Engineer: The target is a marsupial (Metatheria) pyrin domain-containing protein, possibly just one domain of it: KSKTPVAMDQHLTSSLDELVEHELRKFKRKLYHIALKKCYKPIPWGKLEPAHCDDLAQMLVKYYGEKYALEVTLKVLKAIHQQDVADMLLKKIQQGESGLGLSLSP

The starting binder is a 116-residue nanobody: EVQLVESGGGLVQAGGSLRLSCAASGSIENAIVIGWYRQAPGKQRVVVASILGSGFTYYSNSVKGRFTISRDNAKNTVYLQMNSLKPEDTAVYYCWLLKRGGRFYWGQGTQVTVSS

Predicted structure:
Amino acid sequence: KSKTPVAMDQHLTSSLDELVEHELRKFKRKLYHIALKKCYKPIPWGKLEPAHCDDLAQMLVKYYGEKYALEVTLKVLKAIHQQDVADMLLKKIQQGESGLGLSLSP
Amino acid sequence: EVQLVESGGGLVQAGGSLRLSCAASGSIENAIVIGWYRQAPGKQRVVVASILGSGFTYYSNSVKGRFTISRDNAKNTVYLQMNSLKPEDTAVYYCWLLKRGGRFYWGQGTQVTVSS
């Protein structure tokens, strides 16, 4: 496929890479304590604490699926006052399929 | 595939209100995210407001407290209530949605012009 959509974990990785080390630690701690829908399990701290951003993004999608992983990520970013990163995440998602400027409208 | 049609734009004085509507030709219930972005002449598009499948809403700092996004899944319609409008809110507003598999759709846009 010449126009494969960017996967959700790639979007999440890109956004998490914007966090410096202490911000990423805040992200992991907040993620660990965030209230989840009843059908989801929290990611164990032993997996979260040592994770690099790409592993963390993959775990978010693995544990929560694309839809809920995006929601949880945005909630945590907002809670740790990383609004600029959350804005960029949504902007990149909107642009990912259309990185070449293509329109999907009729 | 899903077609999106925005409406409700227009000319309004600063401090005024507008309500934008985005009618979808198909179901919006399973979208990963639905939202609005805006683009002013000569500027990059910016996120305005989004609503996720669970009902979680997200607002950019420039509109927080002034704009409210909502949706009616039965009517396949998304709304943006815009209050306390400022001249810097002048832009073309586009509705968009993301489905699983990375497919996204957007409409033709509706012009909002806020005069001082």
């Amino acid at each position: 496929k010449s126009k494969t959509p960017v996967a959700m974990d790639q979007h999440l990785t890109s956004s998490l890479d914007e966090l410096v080390e202490h911000e990423l630690r805040k992200f992991k701690r907040k993620l660990y304590h965030i209230a989840l829908k009843k059908c989801y399990k929290p990611i164990p701290w032993g997996k979260l604490e040592p994770a690099h951003c790409d592993d963390l993004a993959q775990m978010l999608v693995k544990y929560y699926g694309e839809k809920y992983a995006l929601e949880v990520t945005l909630k945590v970013l907002k809670a740790i006052h990383q609004q600029d990163v959350a804005d960029m995440l949504l902007k990149k998602i909107q642009q990912g399929e259309s990185g070449l400027g293509l329109s999907l409208s009729p | 595939e899903v077609q999106l049609v925005e409406s409700g734009g227009g000319l309004v004085q600063a401090g005024g209100s507008l309500r934008l509507s985005c009618a979808a030709s198909g179901s919006i219930e399973n979208a990963i995210v639905i939202g609005w972005y805006r683009q002013a002449p000569g500027k990059q598009r910016v996120v305005v407001a989004s609503i996720l499948g669970s009902g979680f809403t997200y607002y950019s700092n420039s509109v927080k407290g002034r704009f409210t996004i909502s949706r009616d899944n039965a009517k396949n319609t998304v709304y943006l209530q815009m209050n306390s409008l400022k001249p810097e809110d002048t832009a073309v507003y586009y509705c968009w949605l993301l489905k699983r598999g990375g497919r996204f759709y957007w409409g033709q846009g509706t012009q909002v012009t806020v005069s001082s």

Where does it sit?

Analyst: Numbering sequentially along each chain, it lies against a helical face of the target. Hydrophobic target residues Leu70, Leu74, Leu90 and Ile93 are flanked by polar ones, including Lys67, Glu71, Gln83, Asp87 and Gln94. All three of the nanobody's CDR loops take part, as does its framework. Every structure and outcome here is computed, with nothing measured in a lab. Each design is compared with the baseline, the best one so far.

Engineer: What happens with leucine 52 to isoleucine? This binder residue, in CDR2, rests against target Leu70, Glu71 and Leu74.

Analyst: The design is predicted to bind better and becomes the baseline. Ile52 keeps all three partners, while binder Ser54 gains a backbone hydrogen bond to Glu71 and binder Val33 loosens against Leu70. Branching nearer the backbone may seat the loop more favorably.

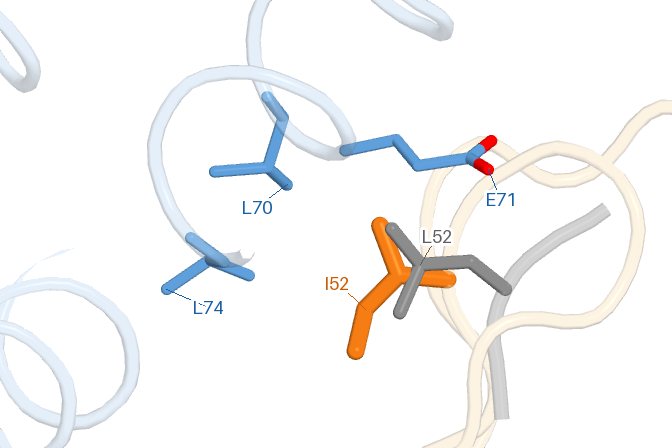
Leucine 52 to isoleucine beside target Leu70, Glu71 and Leu74, with the old side chain gray, the new one orange and the target's residues blue. Throughout, dashed lines are the polar contacts of just the one model drawn; the discussion ignores those that don't recur across predictions.

Engineer: And tyrosine 58 to lysine? That CDR2 tyrosine hydrogen-bonds to target Gln83 and Asp87 and packs against both, plus Ala86 and Leu90.

Analyst: Predicted binding is far weaker, and no reliable pose emerges. Lysine could in principle pair with Asp87, but a flexible charged chain probably cannot replace a broad ring that both packs and hydrogen-bonds.

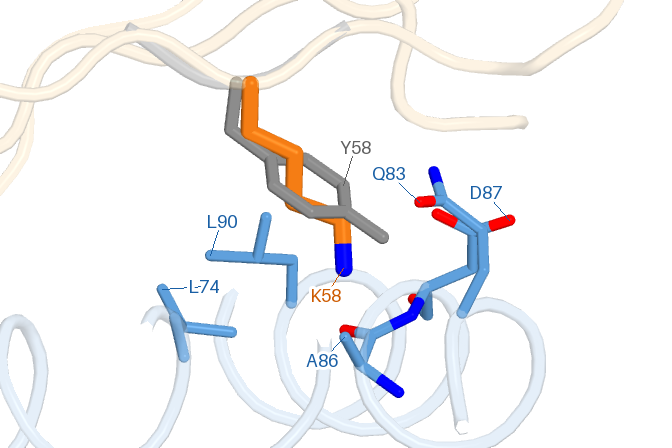
Tyrosine 58 to lysine, drawn on the baseline's pose near target Gln83, Ala86, Asp87 and Leu90.

Engineer: Binder Asn30, in CDR1, only grazes target Lys67. What about asparagine 30 to glutamate?

Analyst: The prediction is essentially unchanged, so asparagine stays. Glu30 also just grazes Lys67. Opposite charges seem to offer little without a steady contact.

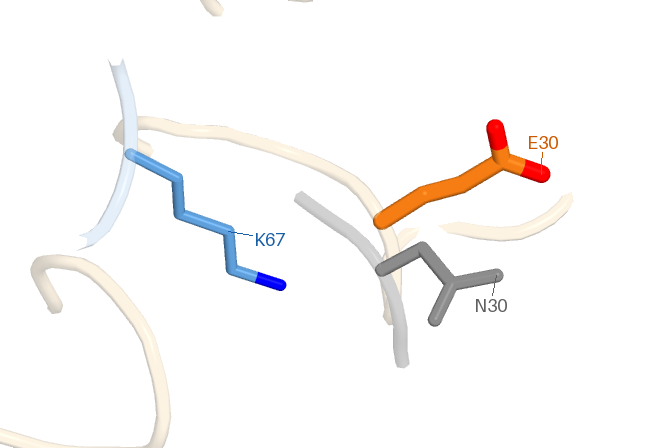
Asparagine 30 to glutamate near target Lys67.

Engineer: Also in CDR1, the binder's Val33 lightly touches target Leu70. How does valine 33 to phenylalanine fare?

Analyst: It comes out far behind in the prediction, with no trustworthy placement on the target. The ring may be too bulky for the space beside Leu70.

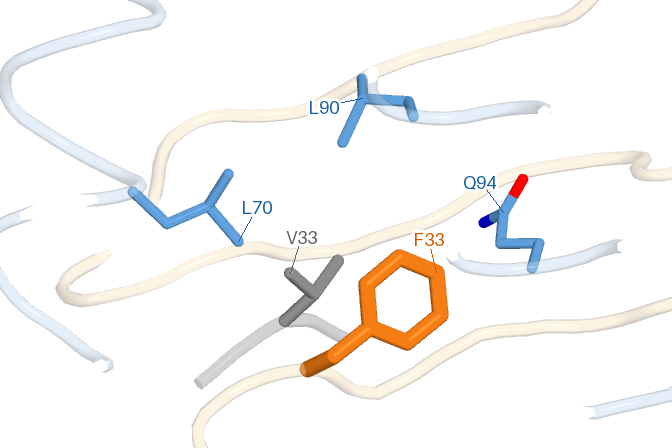
Valine 33 to phenylalanine, with target Leu70, Leu90 and Gln94.

Engineer: Take isoleucine 52 to tyrosine, where the binder packs against target Leu70, Glu71 and Leu74.

Analyst: This design is predicted to bind much worse, and its pose is uncertain. A long, rigid ring with a polar tip probably fits poorly where a compact aliphatic side chain meets the leucines.

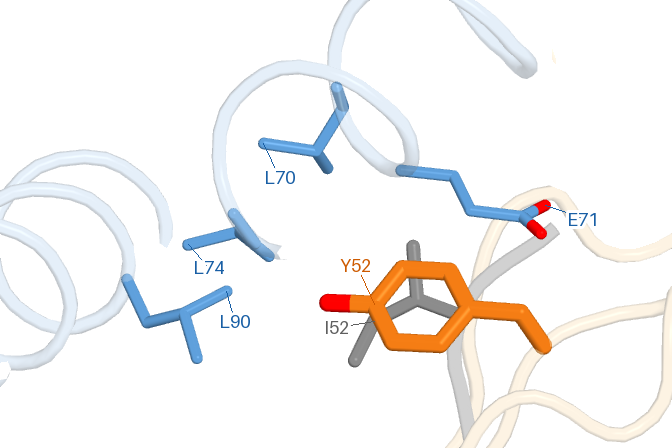
Isoleucine 52 to tyrosine among target Leu70, Glu71, Leu74 and Leu90.

Engineer: What does tyrosine 58 to arginine do, given the tyrosine's contacts with target Gln83, Ala86, Asp87 and Leu90?

Analyst: It is predicted to bind far more weakly, again without a dependable pose. Arginine has a flat end and can donate hydrogen bonds, but that apparently doesn't substitute for the aromatic ring.

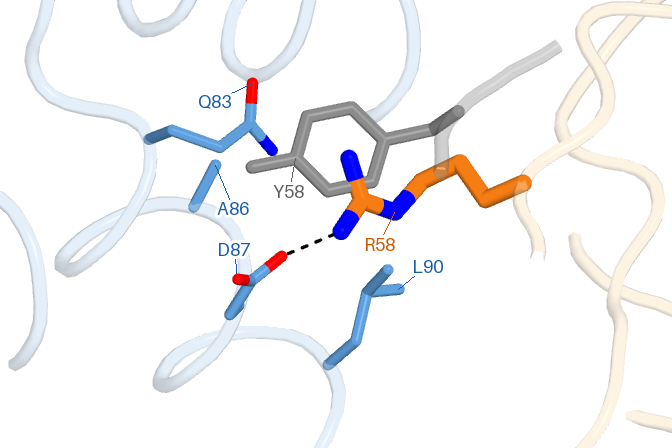
Tyrosine 58 to arginine beside target Gln83, Ala86, Asp87 and Leu90.

Engineer: And the opposite charge against those same four target residues, tyrosine 58 to aspartate?

Analyst: Predicted binding is much weaker, and the binder finds no convincing position. Aspartate is short and may repel target Asp87. Since both charges fare badly, losing the ring is the likelier common cause. Tyr58 stays.

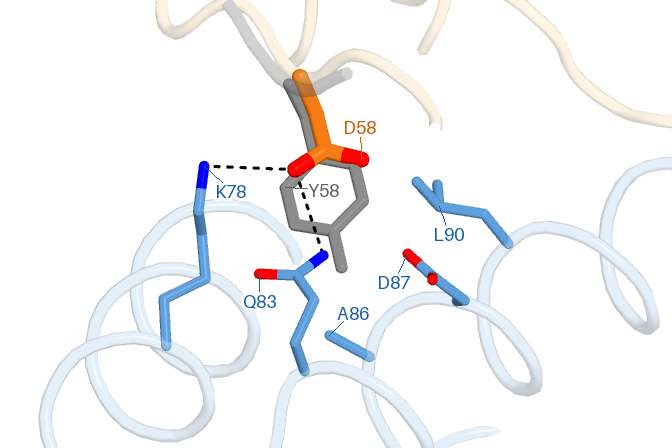
Tyrosine 58 to aspartate, with target Lys78, Gln83, Ala86, Asp87 and Leu90.

Engineer: Binder Ser54, in CDR2, hydrogen-bonds to target Glu71 through both side chain and backbone. What of serine 54 to asparagine?

Analyst: The two come out about level in the prediction, and serine remains. Asn54 keeps the backbone bond, loses the side-chain bond and leans on target Lys37, which may be an even trade.

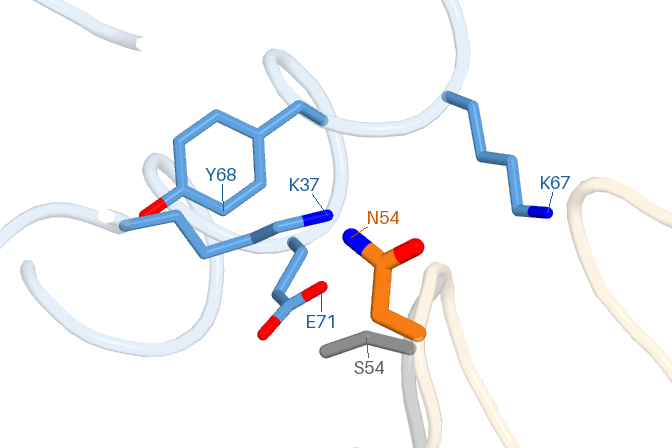
Serine 54 to asparagine near target Lys37, Lys67, Tyr68 and Glu71.

Engineer: In CDR3, binder Gly102 only brushes target Pro5 and Glu97. How about glycine 102 to methionine?

Analyst: The design is predicted to bind more tightly, so Met102 joins Ile52 in the baseline. It nestles against target Pro5, Ala7 and Met8, although binder Gln44 loses its hydrogen bond to target Lys91. The gain plausibly comes from covering a hydrophobic patch that glycine, with no side chain, leaves open.

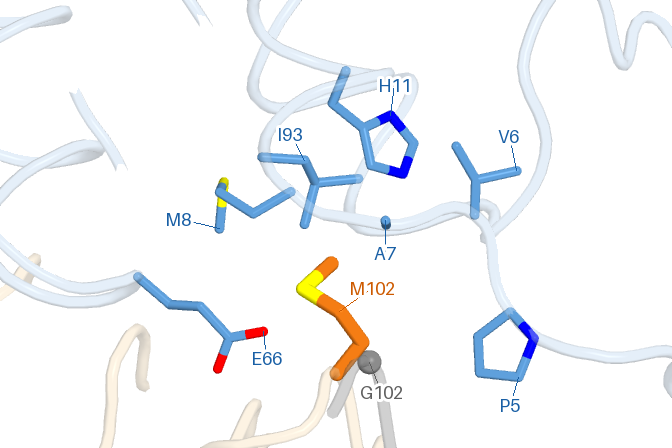
Glycine 102 to methionine, with target Pro5, Ala7, Met8 and their neighbors.

Engineer: Then methionine 102 to leucine, at that contact with target Pro5, Ala7 and Met8?

Analyst: Predicted binding is weaker, so methionine stays. Leu102 meets the same three residues, but binder Ile32 loses its packing against target Glu66 and Leu70, while framework contacts form with target Gln83, Leu90 and Lys91. Perhaps unbranched methionine fits the patch without pulling CDR1 away.

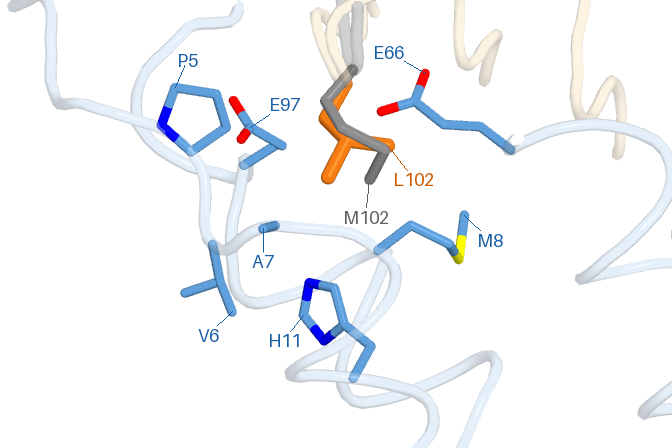
Methionine 102 to leucine near target Pro5, Ala7, Met8 and His11.

Engineer: Binder Tyr59, in CDR2, now makes only glancing contact with target Gln83. What follows from tyrosine 59 to leucine?

Analyst: Predicted binding is about the same, and the baseline stands. Leu59 has no lasting contact with the target, so this side chain seems to contribute little.

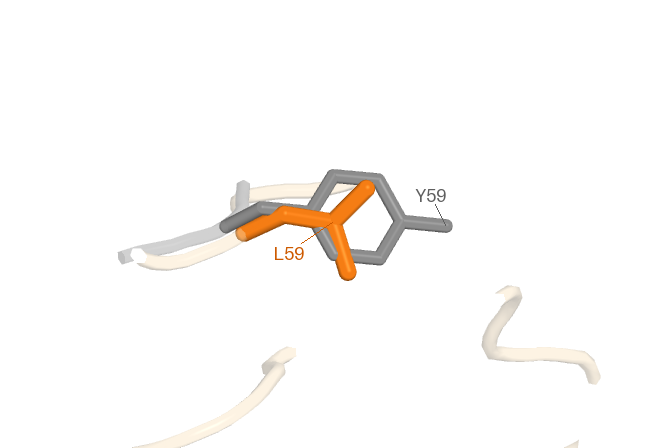
Tyrosine 59 to leucine, with no target residue close enough to draw.

Engineer: What about serine 54 to proline, where the binder has its two hydrogen bonds to target Glu71?

Analyst: That comes out behind in the prediction. Pro54 merely skims target Lys37 and Glu71, and both bonds are gone. Elsewhere some contacts form and others break, including binder Gly101's backbone bond to target Glu66. Proline lacks the backbone NH that serine and asparagine both offer, which may explain the difference.

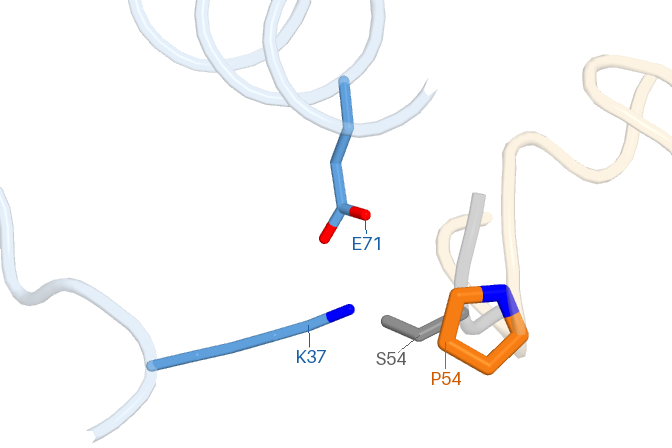
Serine 54 to proline beside target Lys37 and Glu71.

Engineer: How does tyrosine 58 to arginine fare with Met102 in the binder? The tyrosine still hydrogen-bonds to target Gln83 and Asp87 and packs along to Leu90.

Analyst: It is predicted to bind worse, so tyrosine is kept. This time there is a pose, though a shifted one. Arg58 forms a salt bridge with Asp87 and packs against Leu90, and binder Ser50 gains a hydrogen bond to target Gln94. That apparently doesn't repay losing Gln83 and Ala86, along with binder Ile32's contact with target Leu70.

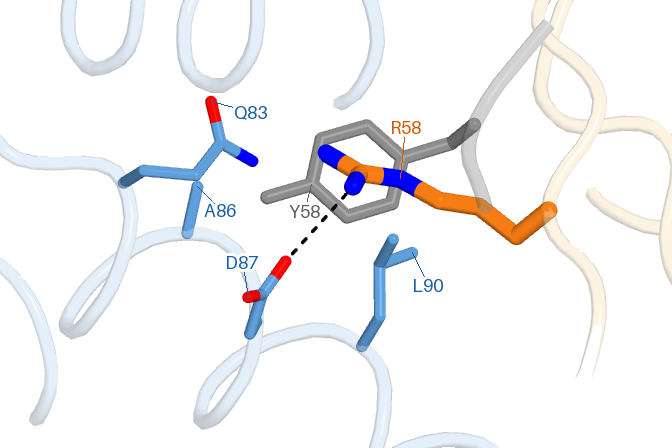
Tyrosine 58 to arginine in the Met102 binder, with target Gln83, Ala86, Asp87 and Leu90.

Engineer: Binder Phe104, in CDR3, lies against target Gln94. What does phenylalanine 104 to tryptophan give?

Analyst: No real change in predicted binding, so it isn't adopted. Trp104 rests on target Glu97 instead, and the framework picks up contacts with target Gln83, Leu90 and Lys91. The larger ring seems to rearrange contacts without a net benefit.

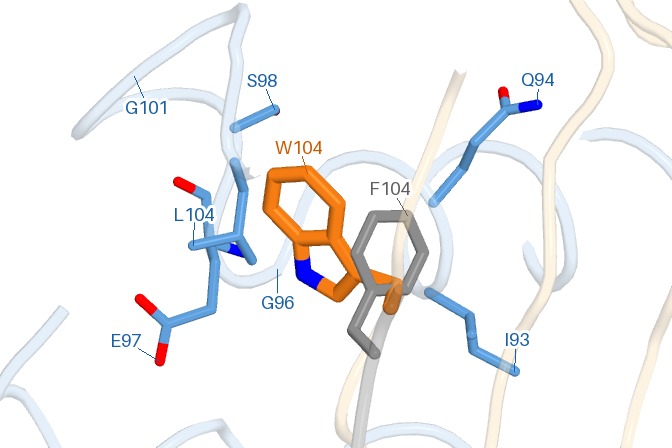
Phenylalanine 104 to tryptophan near target Ile93, Gln94, Glu97 and Leu104.

Engineer: And phenylalanine 104 to glutamine, replacing the same ring against target Gln94?

Analyst: This one comes out ahead in the prediction and becomes the baseline. Gln104 itself holds no steady contact, but the pose shifts. Binder Tyr37 now hydrogen-bonds to the backbone of target Gln94, and binder Ser50 to its side chain. Packing is lost between binder Ile32 and target Leu70, and between binder Tyr58 and target Asp87. Removing the ring may let the nanobody settle around Gln94.

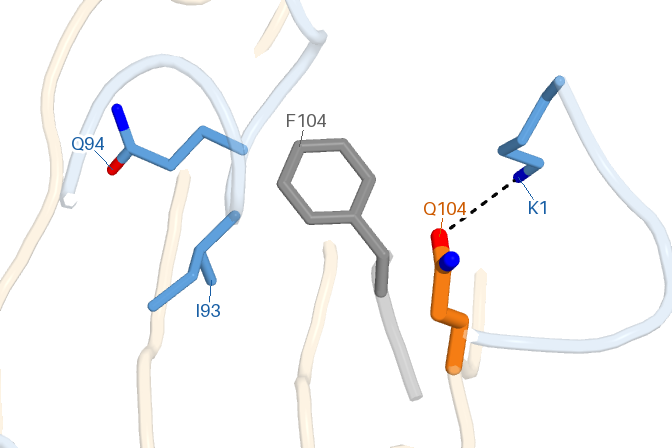
Phenylalanine 104 to glutamine, with target Lys1, Ile93 and Gln94.

Engineer: In this pose binder Ile52 sits against target Leu70 and Leu90. What happens with isoleucine 52 to glycine?

Analyst: The design is predicted to bind far worse. Gly52 scarcely reaches target Glu71, the pose moves, and both new bonds to Gln94 disappear, despite a few contacts gained elsewhere. Taken with the tyrosine result, this suggests the spot needs filling by a medium-sized hydrophobic side chain.

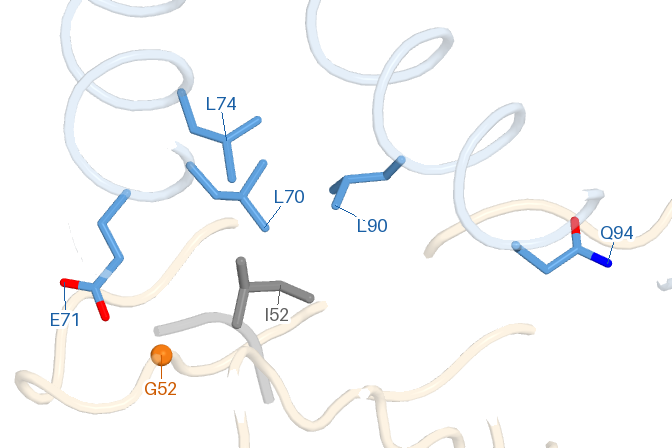
Isoleucine 52 to glycine, with target Leu70, Glu71, Leu74, Leu90 and Gln94.

Engineer: Binder Val33 is now in faint contact with target Leu70, Ile93 and Gln94. What about valine 33 to isoleucine?

Analyst: Predicted binding is stronger, and the mutation enters the baseline. The pose shifts, and Ile33 packs against Leu70. One extra carbon probably closes a small gap, whereas phenylalanine, tried on an earlier baseline, may overfill it.

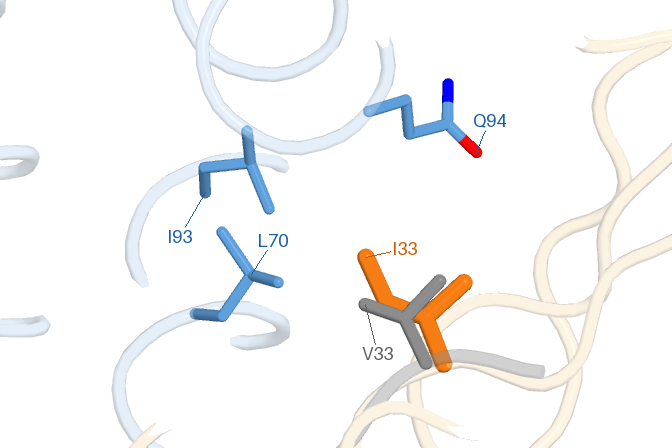
Valine 33 to isoleucine beside target Leu70, Ile93 and Gln94.

Engineer: How does arginine 100 to proline do? That CDR3 residue of the binder just brushes target Glu66.

Analyst: It is predicted to bind more weakly and is not kept. Pro100 touches Glu66 just as lightly, but the pose changes. Binder Tyr37 and Ser50 lose their bonds to target Gln94, although binder Ile52 regains target Leu74 and binder Tyr58 regains target Asp87. The local contact doesn't explain the loss; proline may restrict the loop's shape.

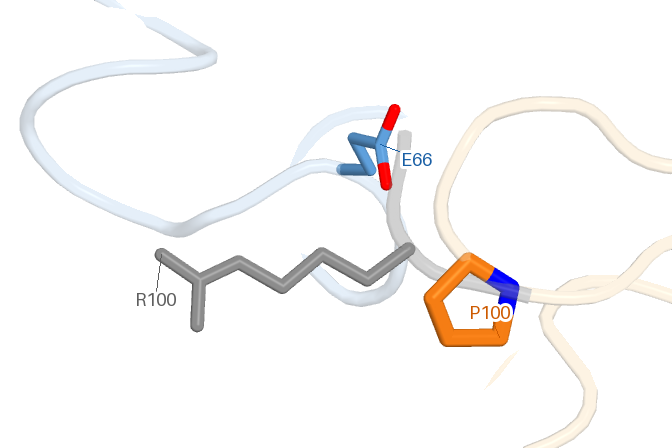
Arginine 100 to proline near target Glu66.

Engineer: Which design is best overall?

Analyst: The one combining valine 33 to isoleucine, leucine 52 to isoleucine, glycine 102 to methionine and phenylalanine 104 to glutamine. It is predicted to bind far better than the start, with a confidently modelled interface.

Its sequence is: EVQLVESGGGLVQAGGSLRLSCAASGSIENAIIIGWYRQAPGKQRVVVASIIGSGFTYYSNSVKGRFTISRDNAKNTVYLQMNSLKPEDTAVYYCWLLKRGMRQYWGQGTQVTVSS

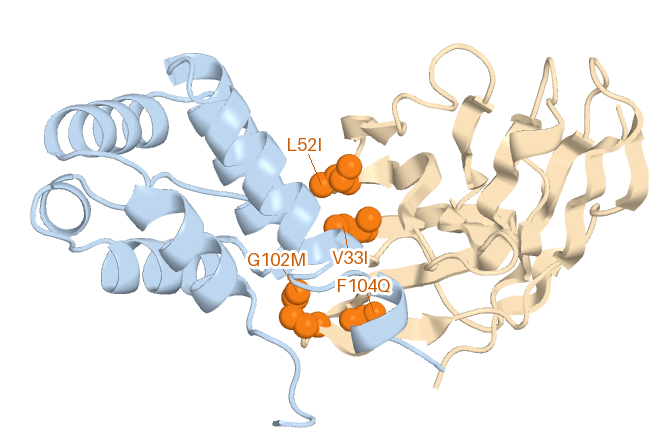
The whole final complex, with the target pale blue, the binder pale orange and the side chains that differ from the start as orange spheres.

Engineer: So what does this target want from a binder?

Analyst: The predictions favor well-sized hydrophobic side chains in two places. Binder Ile33 and Ile52 cover target Leu70, with Ile52 also reaching Leu90, and flexible binder Met102 covers target Pro5, Ala7 and Met8.

Hydrogen bonds surround that packing. Binder Tyr37 and Ser50 hold target Gln94, an arrangement that comes with glutamine in place of a ring at binder position 104. Binder Ser54 bonds to target Glu71 and Lys37, with asparagine tolerated, and the backbones of binder Glu29 and Gly101 bond to target Lys67 and Glu66. Framework residues Arg45, Val47 and Trp106 add contacts with target Pro106, Gln95 and Leu104, respectively, though none is varied here.

On the binder, the predictions argue against aromatic rings at 33 or 52, glycine at 52, leucine at 102, and proline at 54 or 100. They also favor Tyr58 over every charged replacement tried, though those comparisons precede the pose shifts and it is not among the final design's main contacts. The mutations at the fringe, at 30 and 59, make little predicted difference.